# Designing a nanobody against Protein BUD31 homolog

Target, Protein BUD31 homolog: MPKVKRSRKPPPDGWELVEPTLDELDQKMREAETEPHEGKRKVESLWPIFRLHHQRSRYIFDLFYKRKAISRELYKYCIRGGYADKNLIAKWKKQGYENLCCLRCIQTRDTNFGTNCICRVPKGKLEVGRIIECTHCGCRGCSG

Starting nanobody, numbered sequentially along the chain: EVQLVESGGGLVQAGGSLRLSCVASGILVSKSILAWYRQPPGNERDWVATIRKTSTDYADSVKGRFTVSRDNAKNTLYLQMNSLEPEDTATYYCWDFRYDIWGQGTLVTVSS

In silico complex, binder last:
């Protein structure tokens, strides 16, 4: 006798247009979580996770705030389903944080001197030729 | 092959009305997420309105004055613009979400 499955709440209008992209990113996230780490520094093994989290959130942010393509109902559905990080998105709406790579980079209690991650330092304040490498996602800077 | 063609632009006095059309081919307007954008002279393209299967949204600057509708038999998206102001002067574009396709635009000039 087949098991009766309770269906999820019906998705809002437009879900079918965003779902393929969200599923692709979720699949890449799952693959990154199980990827072998041989030949990599420990910090580099986490970079794909942070990058995909950022990418997934940015996709939804751009659709709702920049392109106005999706409704608020669909936007909230994506947030509740874990496809986008509302706290990261909230920072992207603030001046100086429009390109923030992740929330960990501005959590100063996690640093030796109570400072933001090096990726938050504007390139004009760095020694010439200095290469920025974010400890969380490997980006070369996200201050603007 | 997806194509969007805008028409209905022209010169109109402030306070006047104008209706823009966007004729679609290669997609069904009834099943699409479509939007109107406008680009004022020398400025960036601004969002005006989006129509979806079950909802419509408008930029604050046009709410109450502009109405988006569609005619499924003619496969056409409309923008009814009332109480036009000189600030509404722009090239108006329609846009399709699925294919990220724009029309070529239609110019609206609102004289004071």
């Amino acid at each position: 006798m087949p098991k009766v499955k309770r269906s999820r709440k019906p998705p809002p209008d437009g879900w079918e247009l965003v779902e393929p992209t969200l599923d692709e990113l979720d699949q890449k996230m799952r693959e990154a979580e199980t990827e072998p780490h041989e030949g990599k520094r420990k910090v580099e093994s986490l970079w794909p996770i942070f990058r995909l989290h950022h990418q997934r959130s940015r996709y939804i942010f751009d659709l709702f705030y920049k392109r106005k393509a999706i409704s608020r109902e669909l936007y909230k559905y994506c947030i509740r389903g874990g496809y986008a990080d509302k706290n990261l998105i909230a920072k992207w709406k603030k001046q100086g944080y429009e390109n923030l790579c992740c929330l960990r980079c501005i959590q100063t209690r996690d640093t030796n001197f109570g400072t933001n991650c090096i990726c938050r330092v504007p390139k004009g304040k760095l020694e010439v030729g200095r290469i920025i490498e974010c400890t969380h996602c490997g980006c070369r800077g996200c201050s603007g | 092959e997806v194509q969007l063609v805008e028409s209905g632009g022209g010169l109109v006095q402030a306070g006047g009305s104008l209706r823009l059309s966007c004729v679609a081919s290669g997609i069904l307007v009834s099943k699409s997420i479509l939007a109107w954008y406008r680009q004022p002279p020398g400025n960036e393209r601004d969002w005006v309105a989006t129509i979806r299967k079950t909802s419509t949204d408008y930029a604050d600057s046009v709410k109450g004055r502009f109405t988006v509708s569609r005619d499924n038999a003619k496969n056409t998206l409309y923008l009814q613009m009332n109480s036009l102001e000189p600030e509404d002067t722009a090239t108006y574009y329609c846009w399709d979400f699925r294919y990220d396709i724009w029309g070529q635009g239609t110019l609206v000039t609102v004289s004071s």

All structures and binding outcomes here are computer predictions, not measurements.

## Thr50Ser/Arg52His/Arg98Leu

The Thr50Ser/Arg52His/Arg98Leu candidate ranks lower than the parent sequence, the best design so far, and gives no reliable bound structure. In the parent, the nanobody's Arg52 in CDR2 hydrogen-bonds to the backbone of target loop residues Lys68, Ala69 and Ile70, and rests against Ile70 and Ser71. Neighboring Thr50 also bonds to the Lys68 backbone, while Arg98 in CDR3 only grazes target Leu17. Histidine may be too short to replace arginine, though the other swaps could contribute.

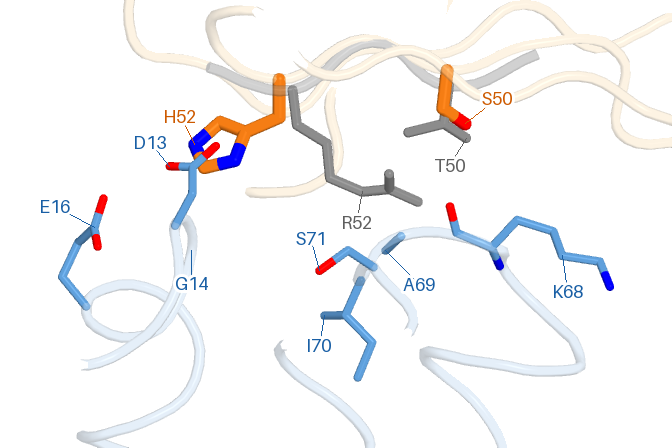
Arg52His and Thr50Ser overlaid on the parent's pose near target Lys68 to Ser71, with old side chains gray, new ones orange and target residues blue. Dashes in these pictures mark polar contacts in a single prediction; the text follows the consensus of the predictions, so the two can differ.

## Arg52Phe/Asp100Gln

Arg52Phe/Asp100Gln is predicted to bind worse, with no dependable placement on the target. Phenylalanine has no side-chain donors for the loop backbone that Arg52 holds. In CDR3, the nanobody's Asp100 forms a salt bridge with target Arg67, which neutral glutamine cannot reproduce. Either loss could explain the result.

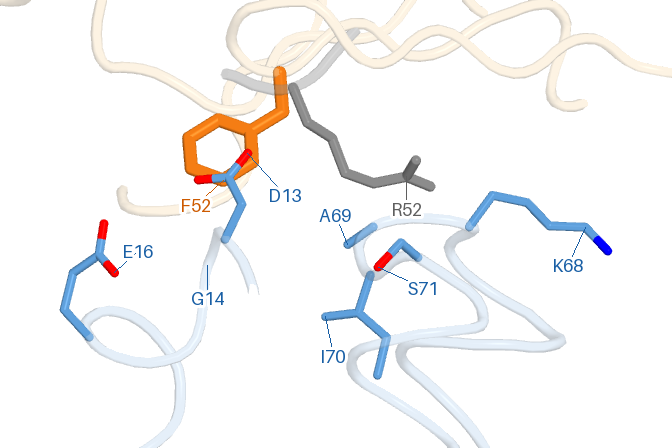
Arg52Phe laid onto the parent's pose beside target Asp13 and Lys68 to Ser71.

## Thr54Ala/Asp57Pro/Phe97Tyr

Swapping in Thr54Ala/Asp57Pro/Phe97Tyr is computed to be unfavorable, and the binding geometry becomes uncertain. Thr54 in CDR2 hydrogen-bonds to target Asp13 through both backbone and side chain, and alanine lacks the hydroxyl. Phe97 in CDR3 sits against target Leu17, Val18, Leu63 and Ala69, a nonpolar patch that may not welcome tyrosine's hydroxyl. Asp57 has no lasting target contact, but proline could constrain CDR2.

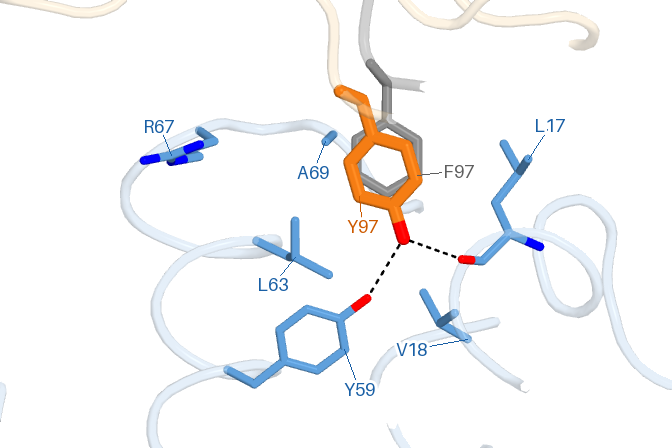
Phe97Tyr among target Leu17, Val18, Tyr59, Leu63, Arg67 and Ala69.

## Arg52Asp/Thr54Ser/Asp100Glu

With Arg52Asp/Thr54Ser/Asp100Glu, the candidate ranks lower and yields no trustworthy complex. Two swaps are conservative: serine keeps a hydroxyl for target Asp13, and glutamate keeps a negative charge for target Arg67. The likelier problem is aspartate at 52, which is short, reverses the charge and cannot donate hydrogen bonds to backbone carbonyls.

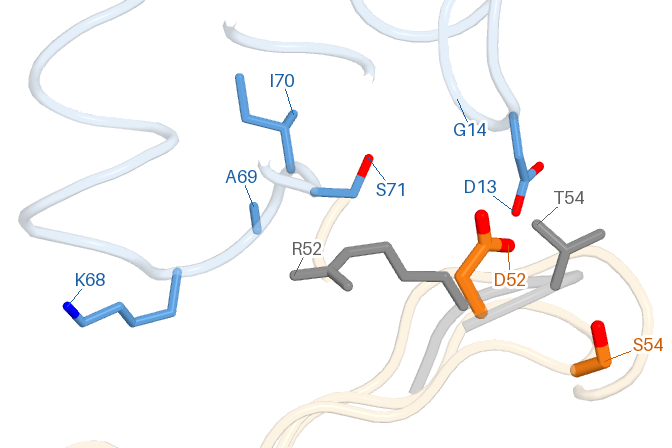
Arg52Asp and Thr54Ser overlaid on the parent's pose near target Asp13 and Lys68 to Ser71.

## Ile33Val/Thr50Gln/Lys53Asn

Predicted binding is worse for Ile33Val/Thr50Gln/Lys53Asn, which has no well-defined pose even with Arg52 intact. Valine trims Ile33, a CDR1 residue touching target Leu17 and Ala69. Asparagine removes the charge of Lys53, which lies against target Asp13 and bonds to it through its backbone. Glutamine may be too long to copy Thr50's bond to target Lys68.

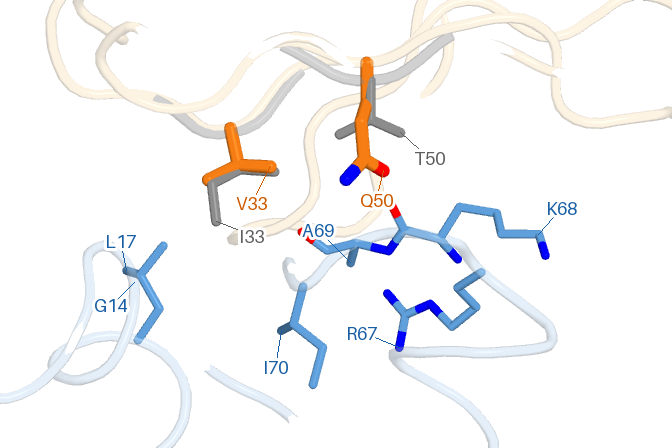
Ile33Val and Thr50Gln on the parent's pose, near target Leu17 and Arg67 to Ile70.

## Arg52Thr/Thr54Asn/Arg98Phe

Arg52Thr/Thr54Asn/Arg98Phe ranks below the parent sequence, and its position on the target is unresolved. Threonine probably cannot span the loop as Arg52 does, and asparagine changes the geometry of the group facing target Asp13. Phenylalanine at 98 could in principle suit target Leu17, but any benefit is hidden here.

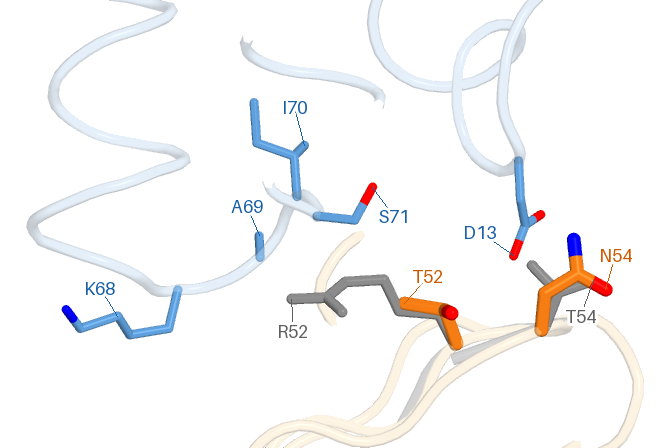
Arg52Thr and Thr54Asn placed on the parent's pose with target Asp13 and Lys68 to Ser71.

## Asp57Leu/Asp100Tyr

The pair Asp57Leu/Asp100Tyr is computed to be unfavorable, leaving no credible docked structure. Of these nanobody residues, only Asp100 has a steady target partner, so losing its salt bridge to Arg67 is the more direct explanation. An indirect effect of leucine at 57 remains possible.

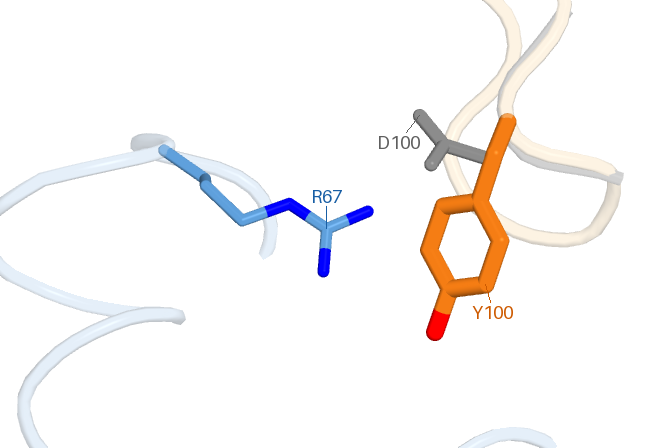
Asp100Tyr overlaid on the parent's pose next to target Arg67.

## Ile33Glu/Arg52Trp/Arg98Val

Ile33Glu/Arg52Trp/Arg98Val is predicted to bind worse, and no convincing pose emerges. Glutamate brings a charge to where Ile33 meets the target's nonpolar Leu17 and Ala69. Tryptophan is large, but its rigid ring offers less hydrogen bonding than Arg52's guanidinium group. Valine's effect on the faint Leu17 contact at 98 cannot be separated out.

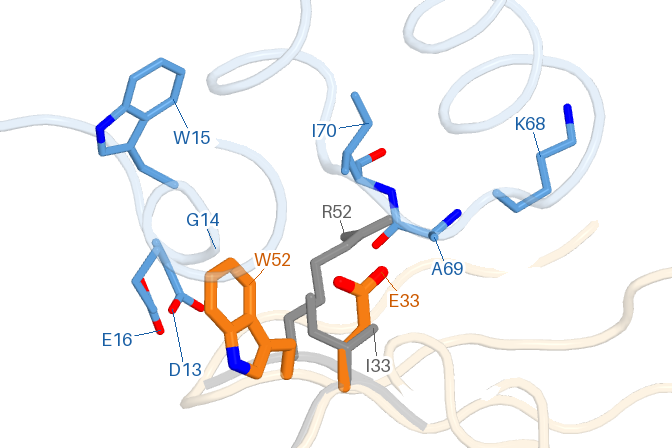
Arg52Trp and Ile33Glu laid onto the parent's pose near target Asp13 to Glu16 and Lys68 to Ile70.

## Thr54Arg/Asp57Thr

Thr54Arg/Asp57Thr ranks lower, without a reliable model of the complex. Arginine might seem a natural partner for the target's acidic Asp13, but Thr54 already bonds to it at close range. A long, flexible side chain may overshoot that position. The swap at 57 removes no steady contact, and its share is unknown.

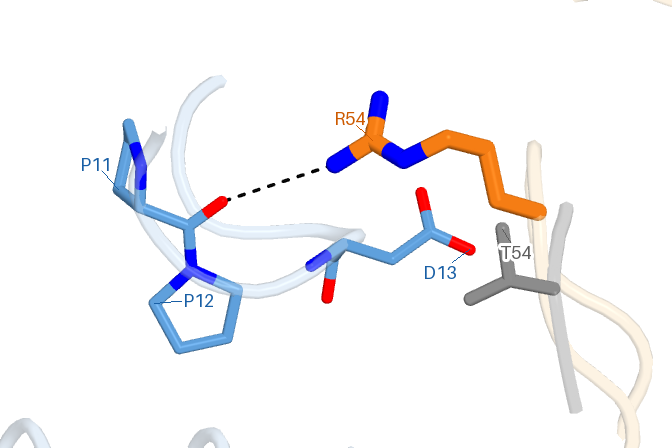
Thr54Arg beside target Pro11, Pro12 and Asp13.

## Arg52Tyr/Asp57His

For Arg52Tyr/Asp57His the computed effect is unfavorable, and the nanobody finds no clear seat. Tyrosine has length and a hydroxyl, yet probably cannot match Arg52's bonds along the backbone of target Lys68 to Ile70. Histidine replaces a residue with no regular target partner, so suspicion falls mainly on position 52.

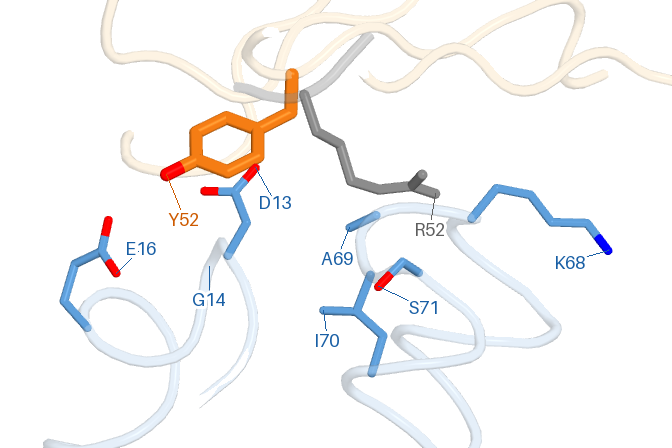
Arg52Tyr on the parent's pose, facing target Asp13 and Lys68 to Ser71.

## Arg52Asn/Arg98Pro

The Arg52Asn/Arg98Pro candidate is predicted to bind worse, with its orientation left in doubt. Asparagine can donate hydrogen bonds but has much less reach toward the target loop than arginine. Proline at 98 gives up only a glancing contact with target Leu17, although it could distort CDR3 right beside Phe97.

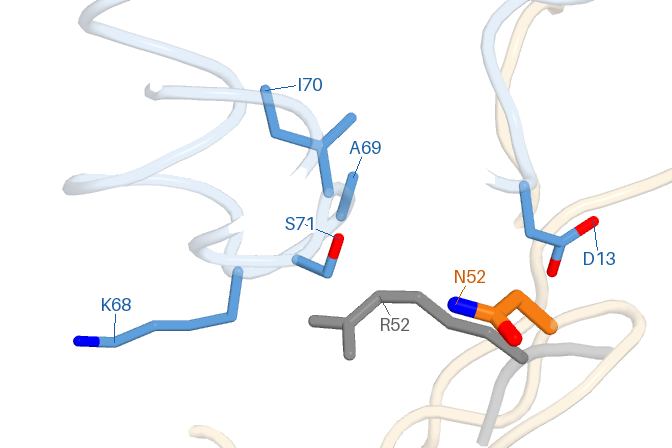
Arg52Asn with target Asp13 and Lys68 to Ser71.

## Ile33Thr/Thr50Ile/Phe97Tyr

Ile33Thr/Thr50Ile/Phe97Tyr ranks lower and produces no dependable pose. Isoleucine lacks the hydroxyl that Thr50 offers the backbone of target Lys68. The other swaps each bring a hydroxyl toward the nonpolar surface around target Leu17 and Ala69. These changes need not all be harmful, since any one might account for the drop.

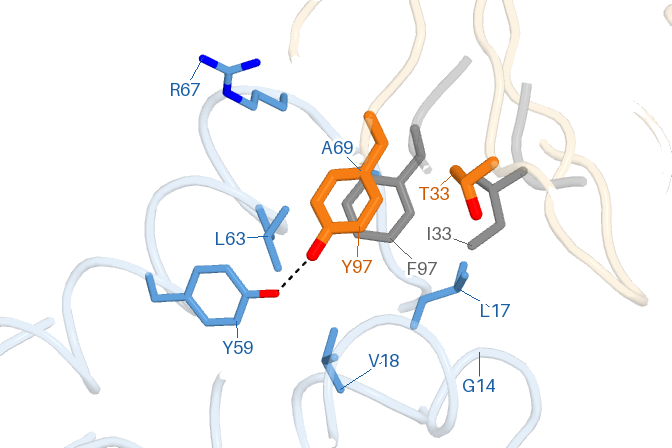
Phe97Tyr and Ile33Thr near target Leu17, Val18, Leu63 and Ala69.

## Thr50Ile/Arg52Ile/Lys53Arg

Thr50Ile/Arg52Ile/Lys53Arg is computed to be unfavorable, with no believable bound arrangement. Arginine at 53 preserves the positive charge near target Asp13. The isoleucines, however, strip out the polar groups with which the nanobody's Thr50 and Arg52 grip the target loop backbone, a plausible cause of the decline.

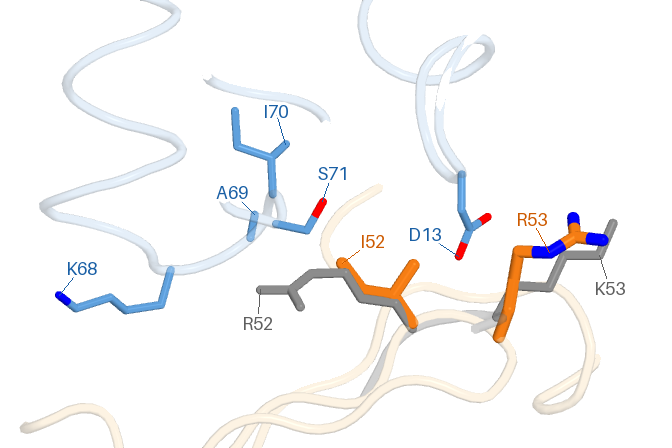
Arg52Ile and Lys53Arg overlaid on the parent's pose near target Asp13 and Lys68 to Ser71.

## Ser32Ala/Ile33Thr/Arg98Lys

Ser32Ala/Ile33Thr/Arg98Lys ranks higher and becomes the new parent sequence. Lys98 settles against target Leu17, which Arg98 only brushed, perhaps using the hydrocarbon stretch of its side chain. Thr33 makes lighter contact with Leu17 and Ala69 than isoleucine did, and position 32 has no steady target contact before or after.

No swap can be credited alone. Still, Ile33Thr is evidently tolerated here, which suggests that Thr50Ile or Phe97Tyr was the trouble in its earlier combination.

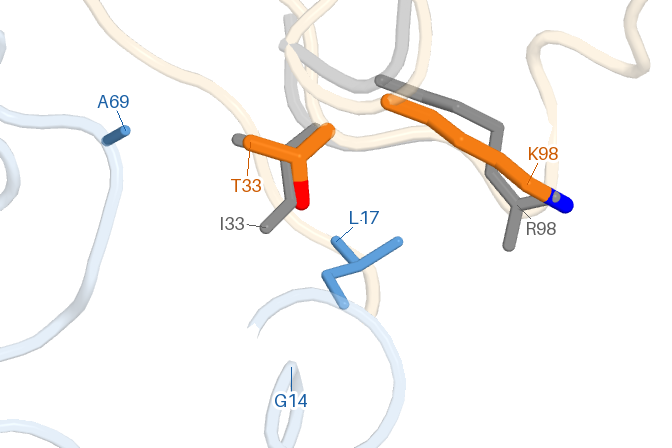
Ile33Thr and Arg98Lys with target Gly14, Leu17 and Ala69.

## Thr54Arg/Ser55Thr

Against the updated parent, Thr54Arg/Ser55Thr is predicted to bind worse. Arg54 keeps the backbone hydrogen bond and packing with target Asp13 but loses threonine's side-chain bond. Next door in CDR2, Ser55 only skimmed target Ser71, whereas Thr55 bonds to Asp13 through both backbone and side chain. Despite those additions the candidate falls behind, so the contacts do not fully explain the outcome.

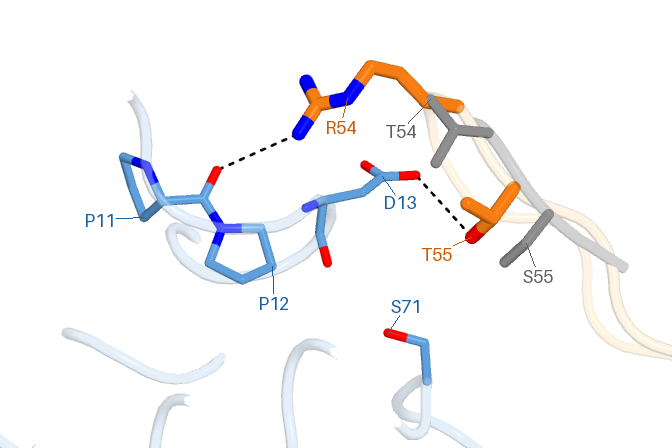
Thr54Arg and Ser55Thr near target Pro11, Pro12, Asp13 and Ser71.

## Thr50Glu/Arg52Tyr

Thr50Glu/Arg52Tyr ranks far lower than the parent sequence, and the pose can no longer be trusted. Both nanobody residues normally hydrogen-bond to the target loop backbone. Glutamate puts a negative charge where carbonyl oxygens call for a donor, and tyrosine again removes the guanidinium group. Disrupting both together may explain the large drop.

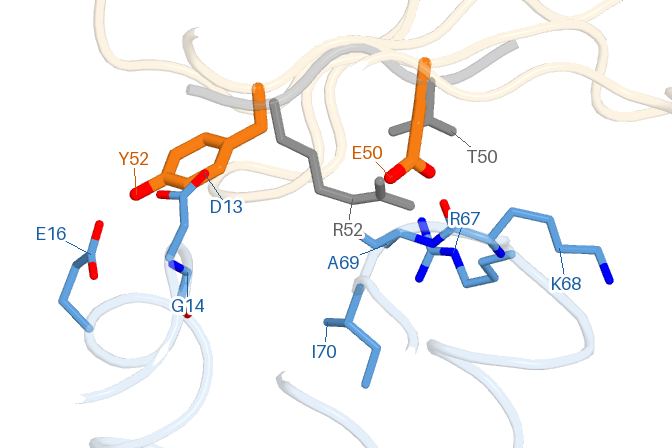
Arg52Tyr and Thr50Glu laid onto the parent's pose beside target Arg67 to Ile70.

## Leu28Thr/Phe97Leu

Leu28Thr/Phe97Leu is predicted to bind far better, and both swaps are kept. Position 28 in CDR1 has no steady target contact with either side chain. In the parent, Phe97 touches target Leu17, Val18, Leu63, Ala69 and Ile70, while the smaller Leu97 retains Leu17, Leu63 and Ala69.

Elsewhere, the nanobody's Tyr37 gains packing against target Arg67, Thr50 against Ala69 and Trp95 against Leu63, although Arg52 loses its bond to the Ile70 backbone. Leucine may let the surrounding surface sit closer than an aromatic ring allows. A contribution from Leu28Thr cannot be excluded.

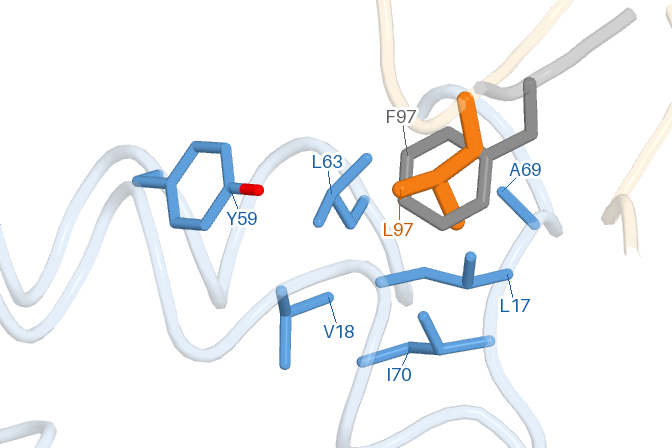
Phe97Leu among target Leu17, Val18, Tyr59, Leu63, Ala69 and Ile70.

## The resulting nanobody

The best design overall carries Leu28Thr/Ser32Ala/Ile33Thr/Phe97Leu/Arg98Lys. It ranks far higher than the starting nanobody, and its interface is predicted with moderate confidence.

Final sequence: EVQLVESGGGLVQAGGSLRLSCVASGITVSKATLAWYRQPPGNERDWVATIRKTSTDYADSVKGRFTVSRDNAKNTLYLQMNSLEPEDTATYYCWDLKYDIWGQGTLVTVSS

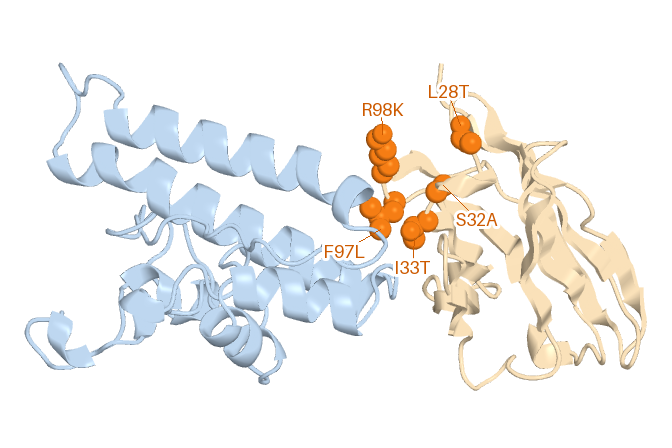
The whole final complex, with the target pale blue, the nanobody pale orange and side chains that differ from the start as orange spheres.

## What this target wants from a binder

The predictions favor hydrogen-bond donors facing the target's Lys68 to Ser71 loop. In the final design, the nanobody's Thr50 bonds to the Lys68 backbone, and Arg52 bonds to the Ala69 backbone while lying against Ile70 and Ser71. Thr54 supplies a compact hydroxyl for target Asp13. Asp100 pairs its negative charge with target Arg67, and framework residues Tyr37 and Trp47 support Arg67 and Lys68.

On the nonpolar patch of target Leu17, Leu63 and Ala69, fit appears to matter more than bulk. The favored combination has Trp95, a medium-sized aliphatic Leu97, and Lys98 against Leu17, with a smaller threonine tolerated at 33.

The predictions argue against replacing Thr50, Arg52, Thr54 or Asp100, and against tyrosine at 97. Every candidate with such a swap ranks lower, though each also carries other changes, so the case against any single swap remains an inference.